Client: The target is a DUF4286 family protein from Bacteroidota. Where is the minibinder modelled to sit?

Target sequence: MIIYNVTVSIHPEIEKEALVWFKEEHIPEVMSTNLFMKFEMYKVIENPADRSHNSYAFQYHLESWKKFEEYQARHAPALKEKTEKKFGENVLTFRTFLEKI

Starting binder: SDVRVEITYDPERDLIRVRVTNLQDREHIFLVLYFVRENIFPFELLIGPKGAIRVFPLLSTQGLRVRDVKISVRRLPN

Predicted structure:
């Protein structure tokens, strides 16, 4: 099992608005691609680095690396652009993969 | 000790690989910090007894190189 993890760091001033938008528009749009099996979201409780942002882990479960390659090629650029246009530097992201061994 | 952290920085292949192993018989939470240029990105790993997780950043898709990223892993207190 592979997890596509996006760490999303959100400025507190727009956090409520951003979370609503992520939950109601962005995450459903990602899931509507039918490339991910499951989505889970977690708030990061220990964030020693950034007193000005709250961090969340958006975790999309994948069957295969091939499914991610399709997502990246066909969908990811437009979805990333929407987030960047809407929130700018108030939302910062970093992407990793997780694999249980 | 009670945890094993293996981090490989491979600039020739533009890859970083992280493996976190919980050597204990109980579940533990680990904090991973990615230091990416001037920003820090955290996330937490819940690893079961004797379990392991491999973690790796998506460097090229984010316009990053190995030299742009440093990583630390700490077990959080229970």
């Amino acid at each position: 099992m592979i997890i596509y993890n996006v760490t999303v760091s959100i400025h507190p001033e727009i956090e409520k608005e951003a979370l609503v938008w992520f939950k109601e528009e962005h995450i459903p749009e990602v899931m509507s691609t039918n490339l991910f099996m499951k989505f889970e979201m977690y708030k990061v409780i220990e964030n020693p680095a950034d007193r000005s942002h709250n961090s969340y882990a958006f975790q999309y479960h994948l069957e295969s690396w091939k499914k991610f390659e399709e997502y990246q090629a066909r969908h990811a650029p437009a979805l990333k652009e929407k987030t960047e246009k809407k929130f700018g530097e108030n939302v910062l992201t970093f992407r990793t993969f997780l694999e249980k061994i | 000790s009670d945890v094993r952290v293996e981090i490989t920085y491979d600039p020739e292949r533009d890859l970083i690989r992280v493996r976190v192993t919980n050597l204990q018989d109980r579940e533990h939470i680990f904090l991973v910090l990615y230091f990416v240029r001037e920003n820090i990105f955290p996330f937490e790993l819940l690893i079961g007894p004797k379990g392991a997780i491999r973690v790796f950043p998506l460097l090229s898709t984010q316009g990053l190189r190995v030299r742009d990223v440093k990583i630390s892993v700490r077990r959080l207190p229970n």

Consultant: Against the target's β-sheet and a neighbouring loop, with binder strand 5 paired to the target's C-terminal strand. All structures and outcomes here are computed predictions, not measurements.

Client: What does F41L do in binder strand 4?

Consultant: Predicted binding is far weaker. Phe41 rests against the target's Thr7, Leu92, Thr93 and Phe94, whereas the mutant has no reliable placement. Leucine probably cannot cover that broad patch as a ring does. The starting binder remains the working design.

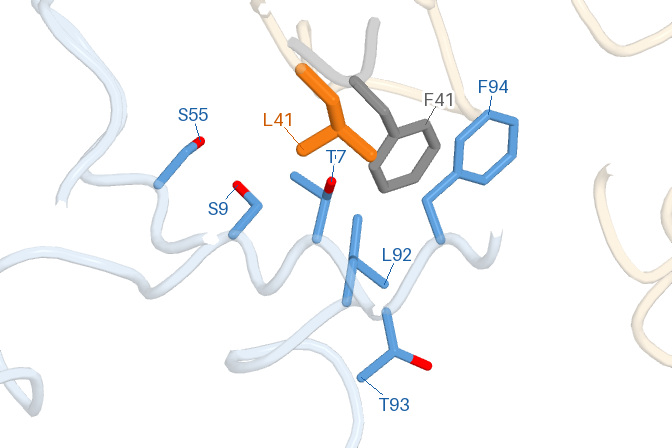
F41L near target Thr7, Leu92 and Phe94, with the old side chain gray, the new orange and target residues blue. Dashes in these pictures mark polar contacts in a single prediction; the text follows the consensus of the predictions, so the two can differ.

Client: And P42R, next door?

Consultant: The mutant is predicted to bind much more weakly. Pro42 nestles among the target's Val44, Asn47 and Ser55, with a backbone hydrogen bond to Thr7. Long, charged arginine may not fit there, and the binder's position becomes uncertain.

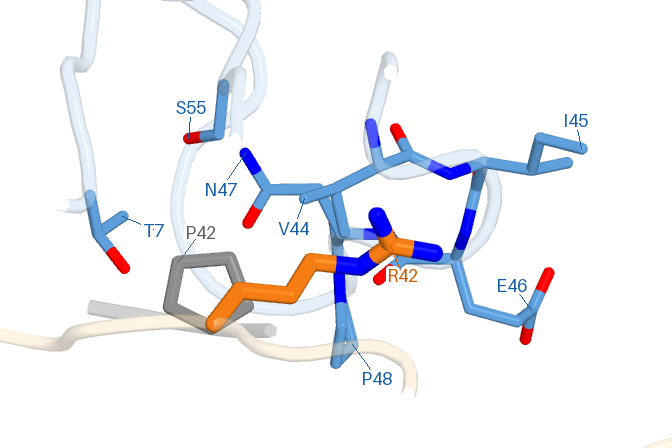
P42R, overlaid on the earlier pose, near target Thr7, Val44 and Asn47.

Client: How about F41I, E44V and V55M, across strands 4 and 5?

Consultant: Together they make predicted binding far weaker. Ile41 keeps target Thr7 and Phe94 but loses Leu92 and Thr93. Val44 cannot make Glu44's hydrogen bonds to the target backbone at Ile45 and Glu46, while Met55 still meets target Leu98. Either loss could matter.

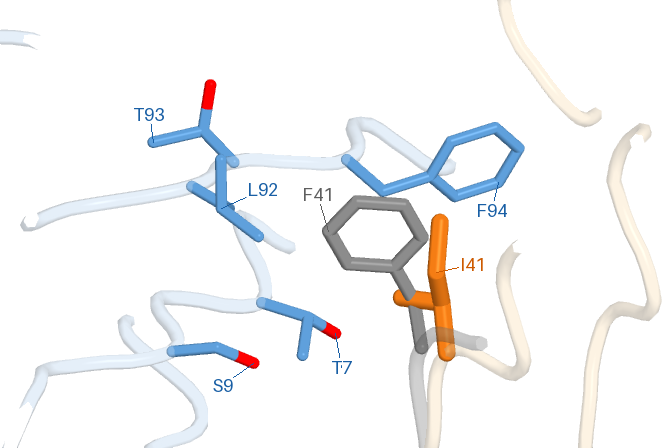
F41I beside target Thr7, Leu92 and Phe94.

Client: What of V36Y in strand 3, with E44M and the loop substitution Q62D?

Consultant: Predicted binding is much weaker, with no dependable pose. In the working design, Val36 and Gln62 touch target Phe94, while Glu44 and Gln62 hydrogen-bond to the target's backbone. The three effects cannot be separated.

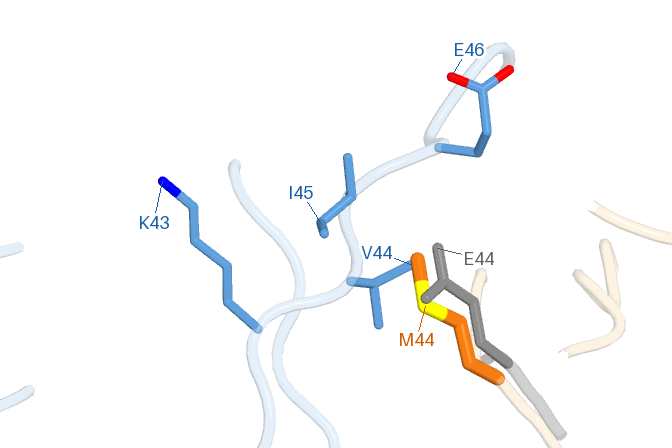
E44M, overlaid on the earlier pose, near target Val44, Ile45 and Glu46.

Client: Does I53A, in strand 5, matter?

Consultant: Yes, it is predicted to bind far more weakly. Ile53 lies against target Lys100, and the alanine mutant cannot be placed with confidence. A lone methyl may give this end of the strand too little support.

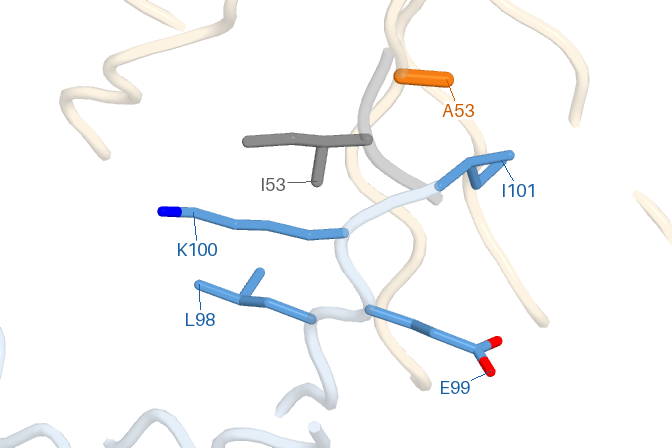
I53A, overlaid on the earlier pose, near target Leu98 and Lys100.

Client: What about V36T alone?

Consultant: It gives much weaker predicted binding and an unsettled pose. Threonine is about valine's size, so the likely problem is a polar hydroxyl where Val36 offers hydrocarbon to target Phe94.

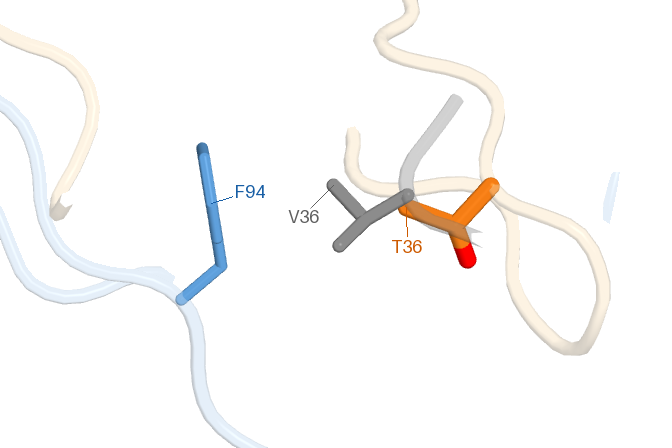
V36T, overlaid on the earlier pose, beside target Phe94.

Client: And L45V, in strand 4?

Consultant: Predicted binding is far weaker. Leu45 reaches target Leu98, but Val45, presumably too short, holds no lasting contact. The binder shifts, and its Leu58 loses target Tyr4.

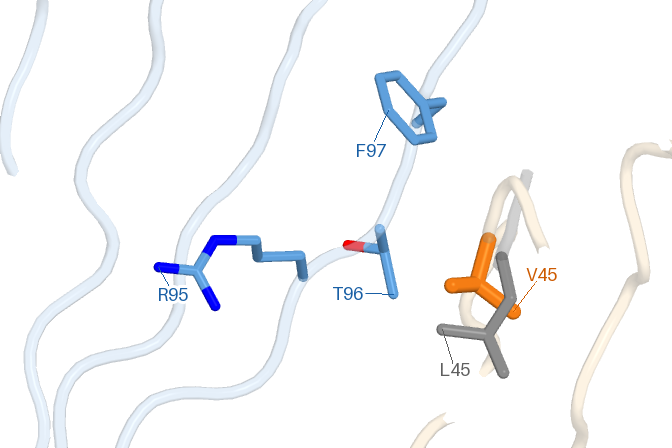
L45V near target Arg95, Thr96 and Phe97, with the old binder overlaid on the new pose.

Client: How does R19W fare, in strand 2?

Consultant: This mutant is predicted to bind much more weakly. Arg19 leans on the target's terminal Ile101, while tryptophan finds no consistent partner. A flexible, positive side chain may suit that chain end better.

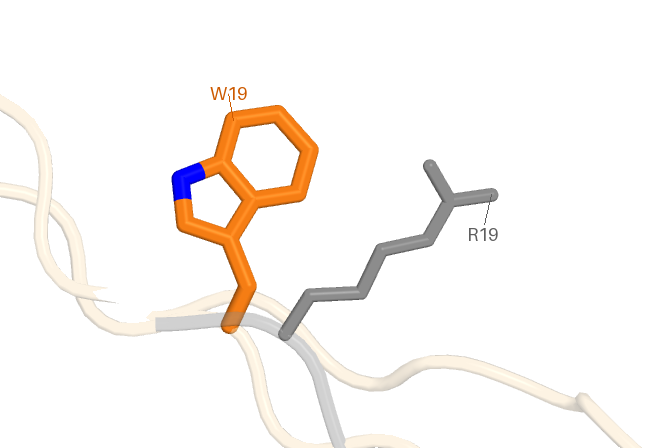
R19W, with the old binder overlaid on the new pose.

Client: Suppose L31M, F41N and A52W come together, in strands 3, 4 and 5?

Consultant: Predicted binding becomes far weaker, and no clear pose emerges. Leu31 normally touches target Glu46 and Pro48, Phe41 covers the patch around target Phe94, and Ala52 pairs backbones with target Ile101. Losing the ring is a plausible cause, given F41L, but it is not isolated here.

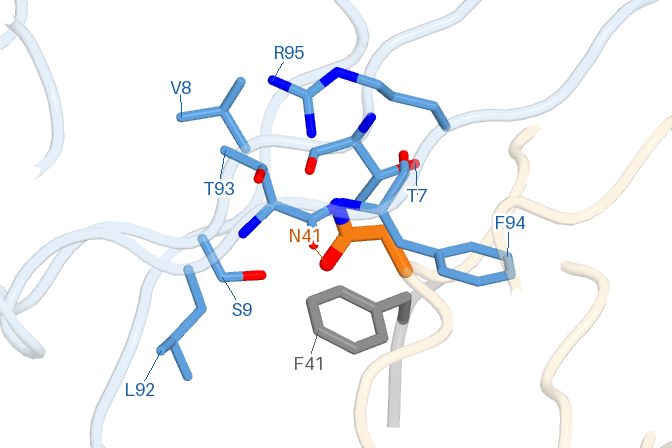
F41N, overlaid on the earlier pose, near target Thr7, Leu92 and Phe94.

Client: What does Q62M do in the loop?

Consultant: Predicted binding is essentially unchanged. Methionine keeps glutamine's contacts with target Phe94 and Arg95 but drops the hydrogen bond to the Arg95 backbone, suggesting that bond is dispensable. The working design keeps Gln62.

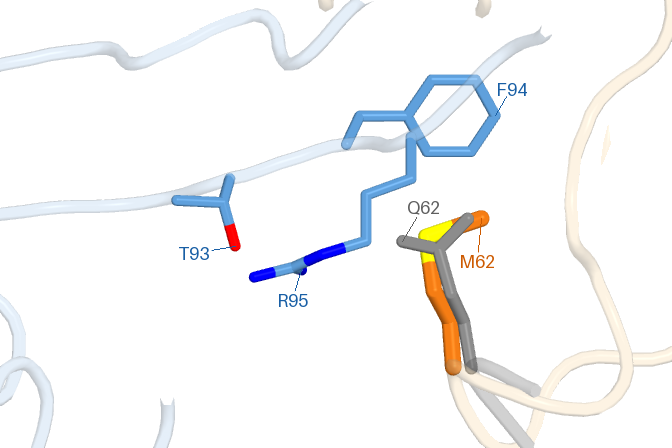
Q62M beside target Phe94 and Arg95.

Client: And L31K?

Consultant: It is predicted to bind far more weakly. Leucine's contacts with target Glu46 and Pro48 give way to an uncertain pose. A positive charge near that glutamate is apparently not enough to replace them.

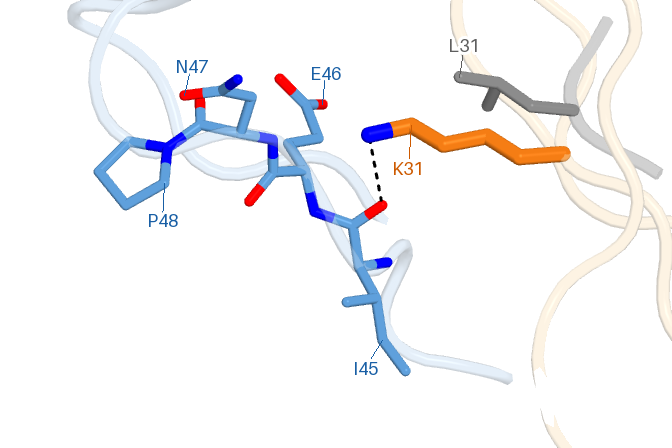
L31K near target Glu46 and Pro48.

Client: What happens with V36L plus F56Y and L58P in strand 5?

Consultant: Predicted binding is much weaker, without a trustworthy pose. Val36 ordinarily meets target Phe94, while Phe56 and Leu58 pair backbones with target Phe97 and Arg95. Proline lacks the amide hydrogen for such pairing, though the other substitutions may contribute.

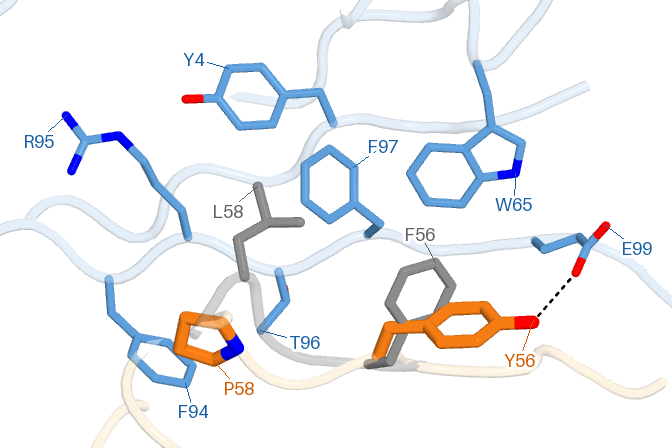
L58P and F56Y near target Trp65, Arg95 and Phe97.

Client: How does I53V compare with the working design?

Consultant: Far weaker binding is predicted, and the placement is unreliable. Valine is only one carbon smaller, and Ile53's contact with target Lys100 hardly explains so large an effect.

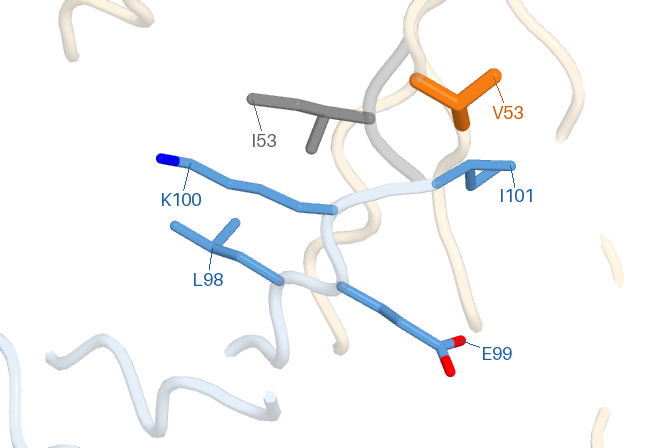
I53V, overlaid on the earlier pose, near target Leu98 and Lys100.

Client: What about P57L in strand 5, with T61L and Q62I in the loop?

Consultant: The mutant is predicted to bind much more weakly. Leu57 adds target Thr96 to proline's Phe94 contact, and Leu61 reaches target Phe68, Arg95 and Phe97, where threonine only grazes Gln72. However, Ile62 loses the hydrogen bond to target Arg95, binder Pro42 loses its bond to Thr7, and binder Tyr34 leaves Phe94 and Thr96. The new packing seems not to repay those losses.

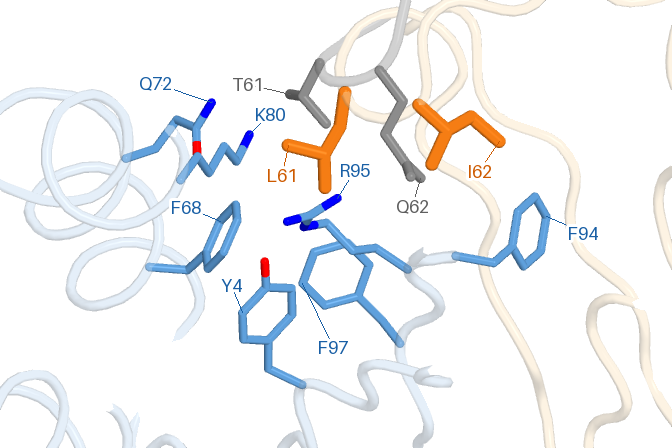
T61L and Q62I near target Phe68, Phe94 and Arg95.

Client: And F56T?

Consultant: Predicted binding is stronger, and this becomes the working design. Thr56 gives up the ring's packing against target Trp65 and Phe97 but keeps the backbone bond to Phe97. Binder Phe43 and Val55 now reach target Thr96, and Ile53 reaches target Leu98. Threonine is small and favors strands, so it may let the sheets settle together.

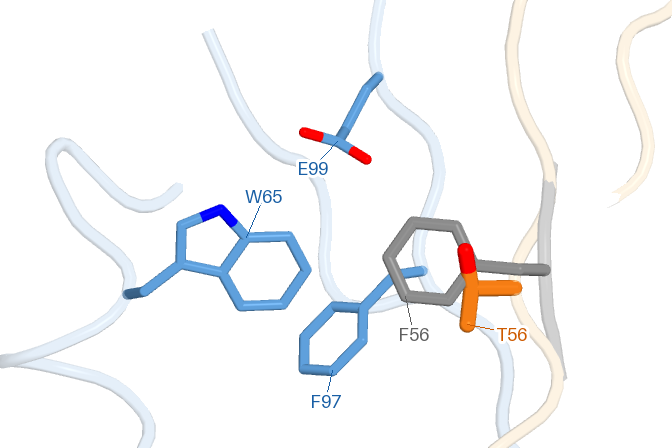
F56T beside target Trp65, Phe97 and Glu99.

Client: On that background, what do V36M, N39I and L45V do in strands 3 and 4?

Consultant: They leave predicted binding far weaker. Met36 retains target Phe94, and Ile39 rests on target Leu92, which asparagine only brushes. But Val45 scarcely reaches target Leu98, and binder Leu76 loses target Glu46. L45V is a likely contributor, given its effect alone.

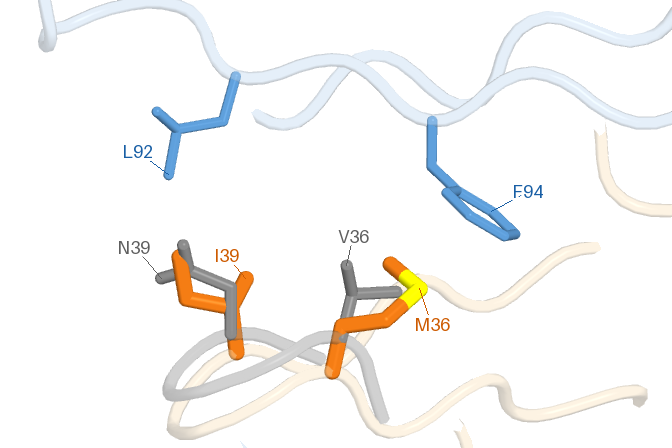
V36M and N39I beside target Leu92 and Phe94.

Client: What about I53K?

Consultant: It is predicted to bind much more weakly. Lysine trades Ile53's packing against target Leu98 for glancing contacts with Glu99, Lys100 and Ile101. Binder Leu33 and Phe43 also lose target Pro48 and Thr96, respectively. Taken with alanine and valine, this suggests isoleucine's particular shape matters.

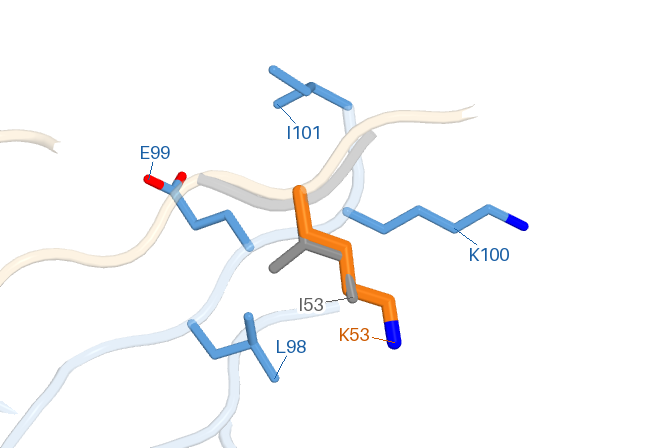
I53K near target Leu98, Glu99 and Lys100.

Client: And L31R, F43Q and P57I, in strands 3, 4 and 5?

Consultant: This mutant is predicted to bind more tightly, and all three substitutions join the working design. Arg31 lies against target Pro48, whereas Leu31 touches Glu46. Gln43 replaces phenylalanine's packing against target Thr96 and Leu98 with a hydrogen bond to Thr96, a plausible match for that polar residue. Ile57 keeps proline's contact with target Phe94. Elsewhere, binder Glu44 gains a bond to target Ile45 and Thr56 meets target Trp65, although Pro42's bond to target Thr7 and some packing disappear. No single substitution can take the credit.

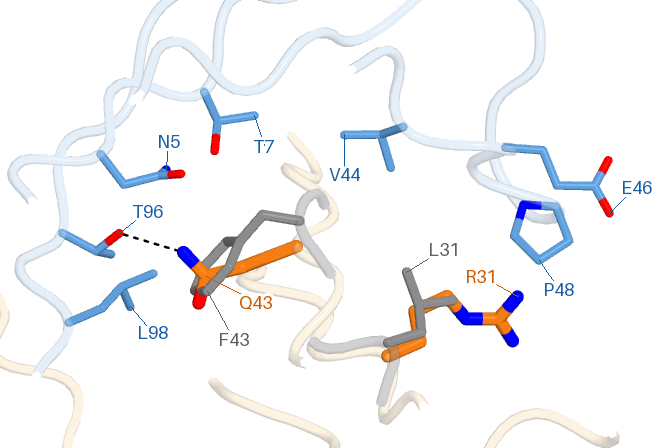
F43Q and L31R near target Glu46, Pro48, Thr96 and Leu98.

Client: Which design comes out best overall?

Consultant: The one carrying L31R, F43Q, F56T and P57I, whose predicted binding is far stronger than the starting binder's, with a confidently modelled interface.

Its sequence: SDVRVEITYDPERDLIRVRVTNLQDREHIFRVLYFVRENIFPQELLIGPKGAIRVTILLSTQGLRVRDVKISVRRLPN

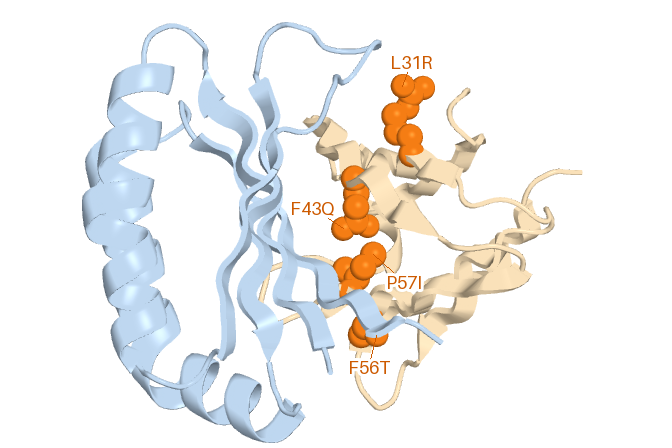
The whole final complex, with the target pale blue, the binder pale orange and side chains that differ from the start as orange spheres.

Client: So what does this target want from a binder?

Consultant: The predictions favor a strand whose backbone at binder positions 52, 54 and 56 pairs with target Ile101, Glu99 and Phe97, with Arg54 adding a salt bridge to Glu99. Along that binder strand, they prefer threonine to phenylalanine at 56 and keep isoleucine at 53. Around target Phe94 they favor the binder's aromatic Phe41 and nonpolar Val36. They also favor compact Pro42, Leu45 reaching target Leu98, and Arg19 beside target Ile101. Binder Arg31, Gln43 and Ile57 are supported only as a set, while position 62 tolerates methionine.

They argue against shortening the binder's side chains at 41, 45 or 53, adding a hydroxyl at 36, or placing lysine at 31 or 53, arginine at 42 or tryptophan at 19. Extra hydrophobic contact does not appear to help predicted binding when established contacts are lost along with it.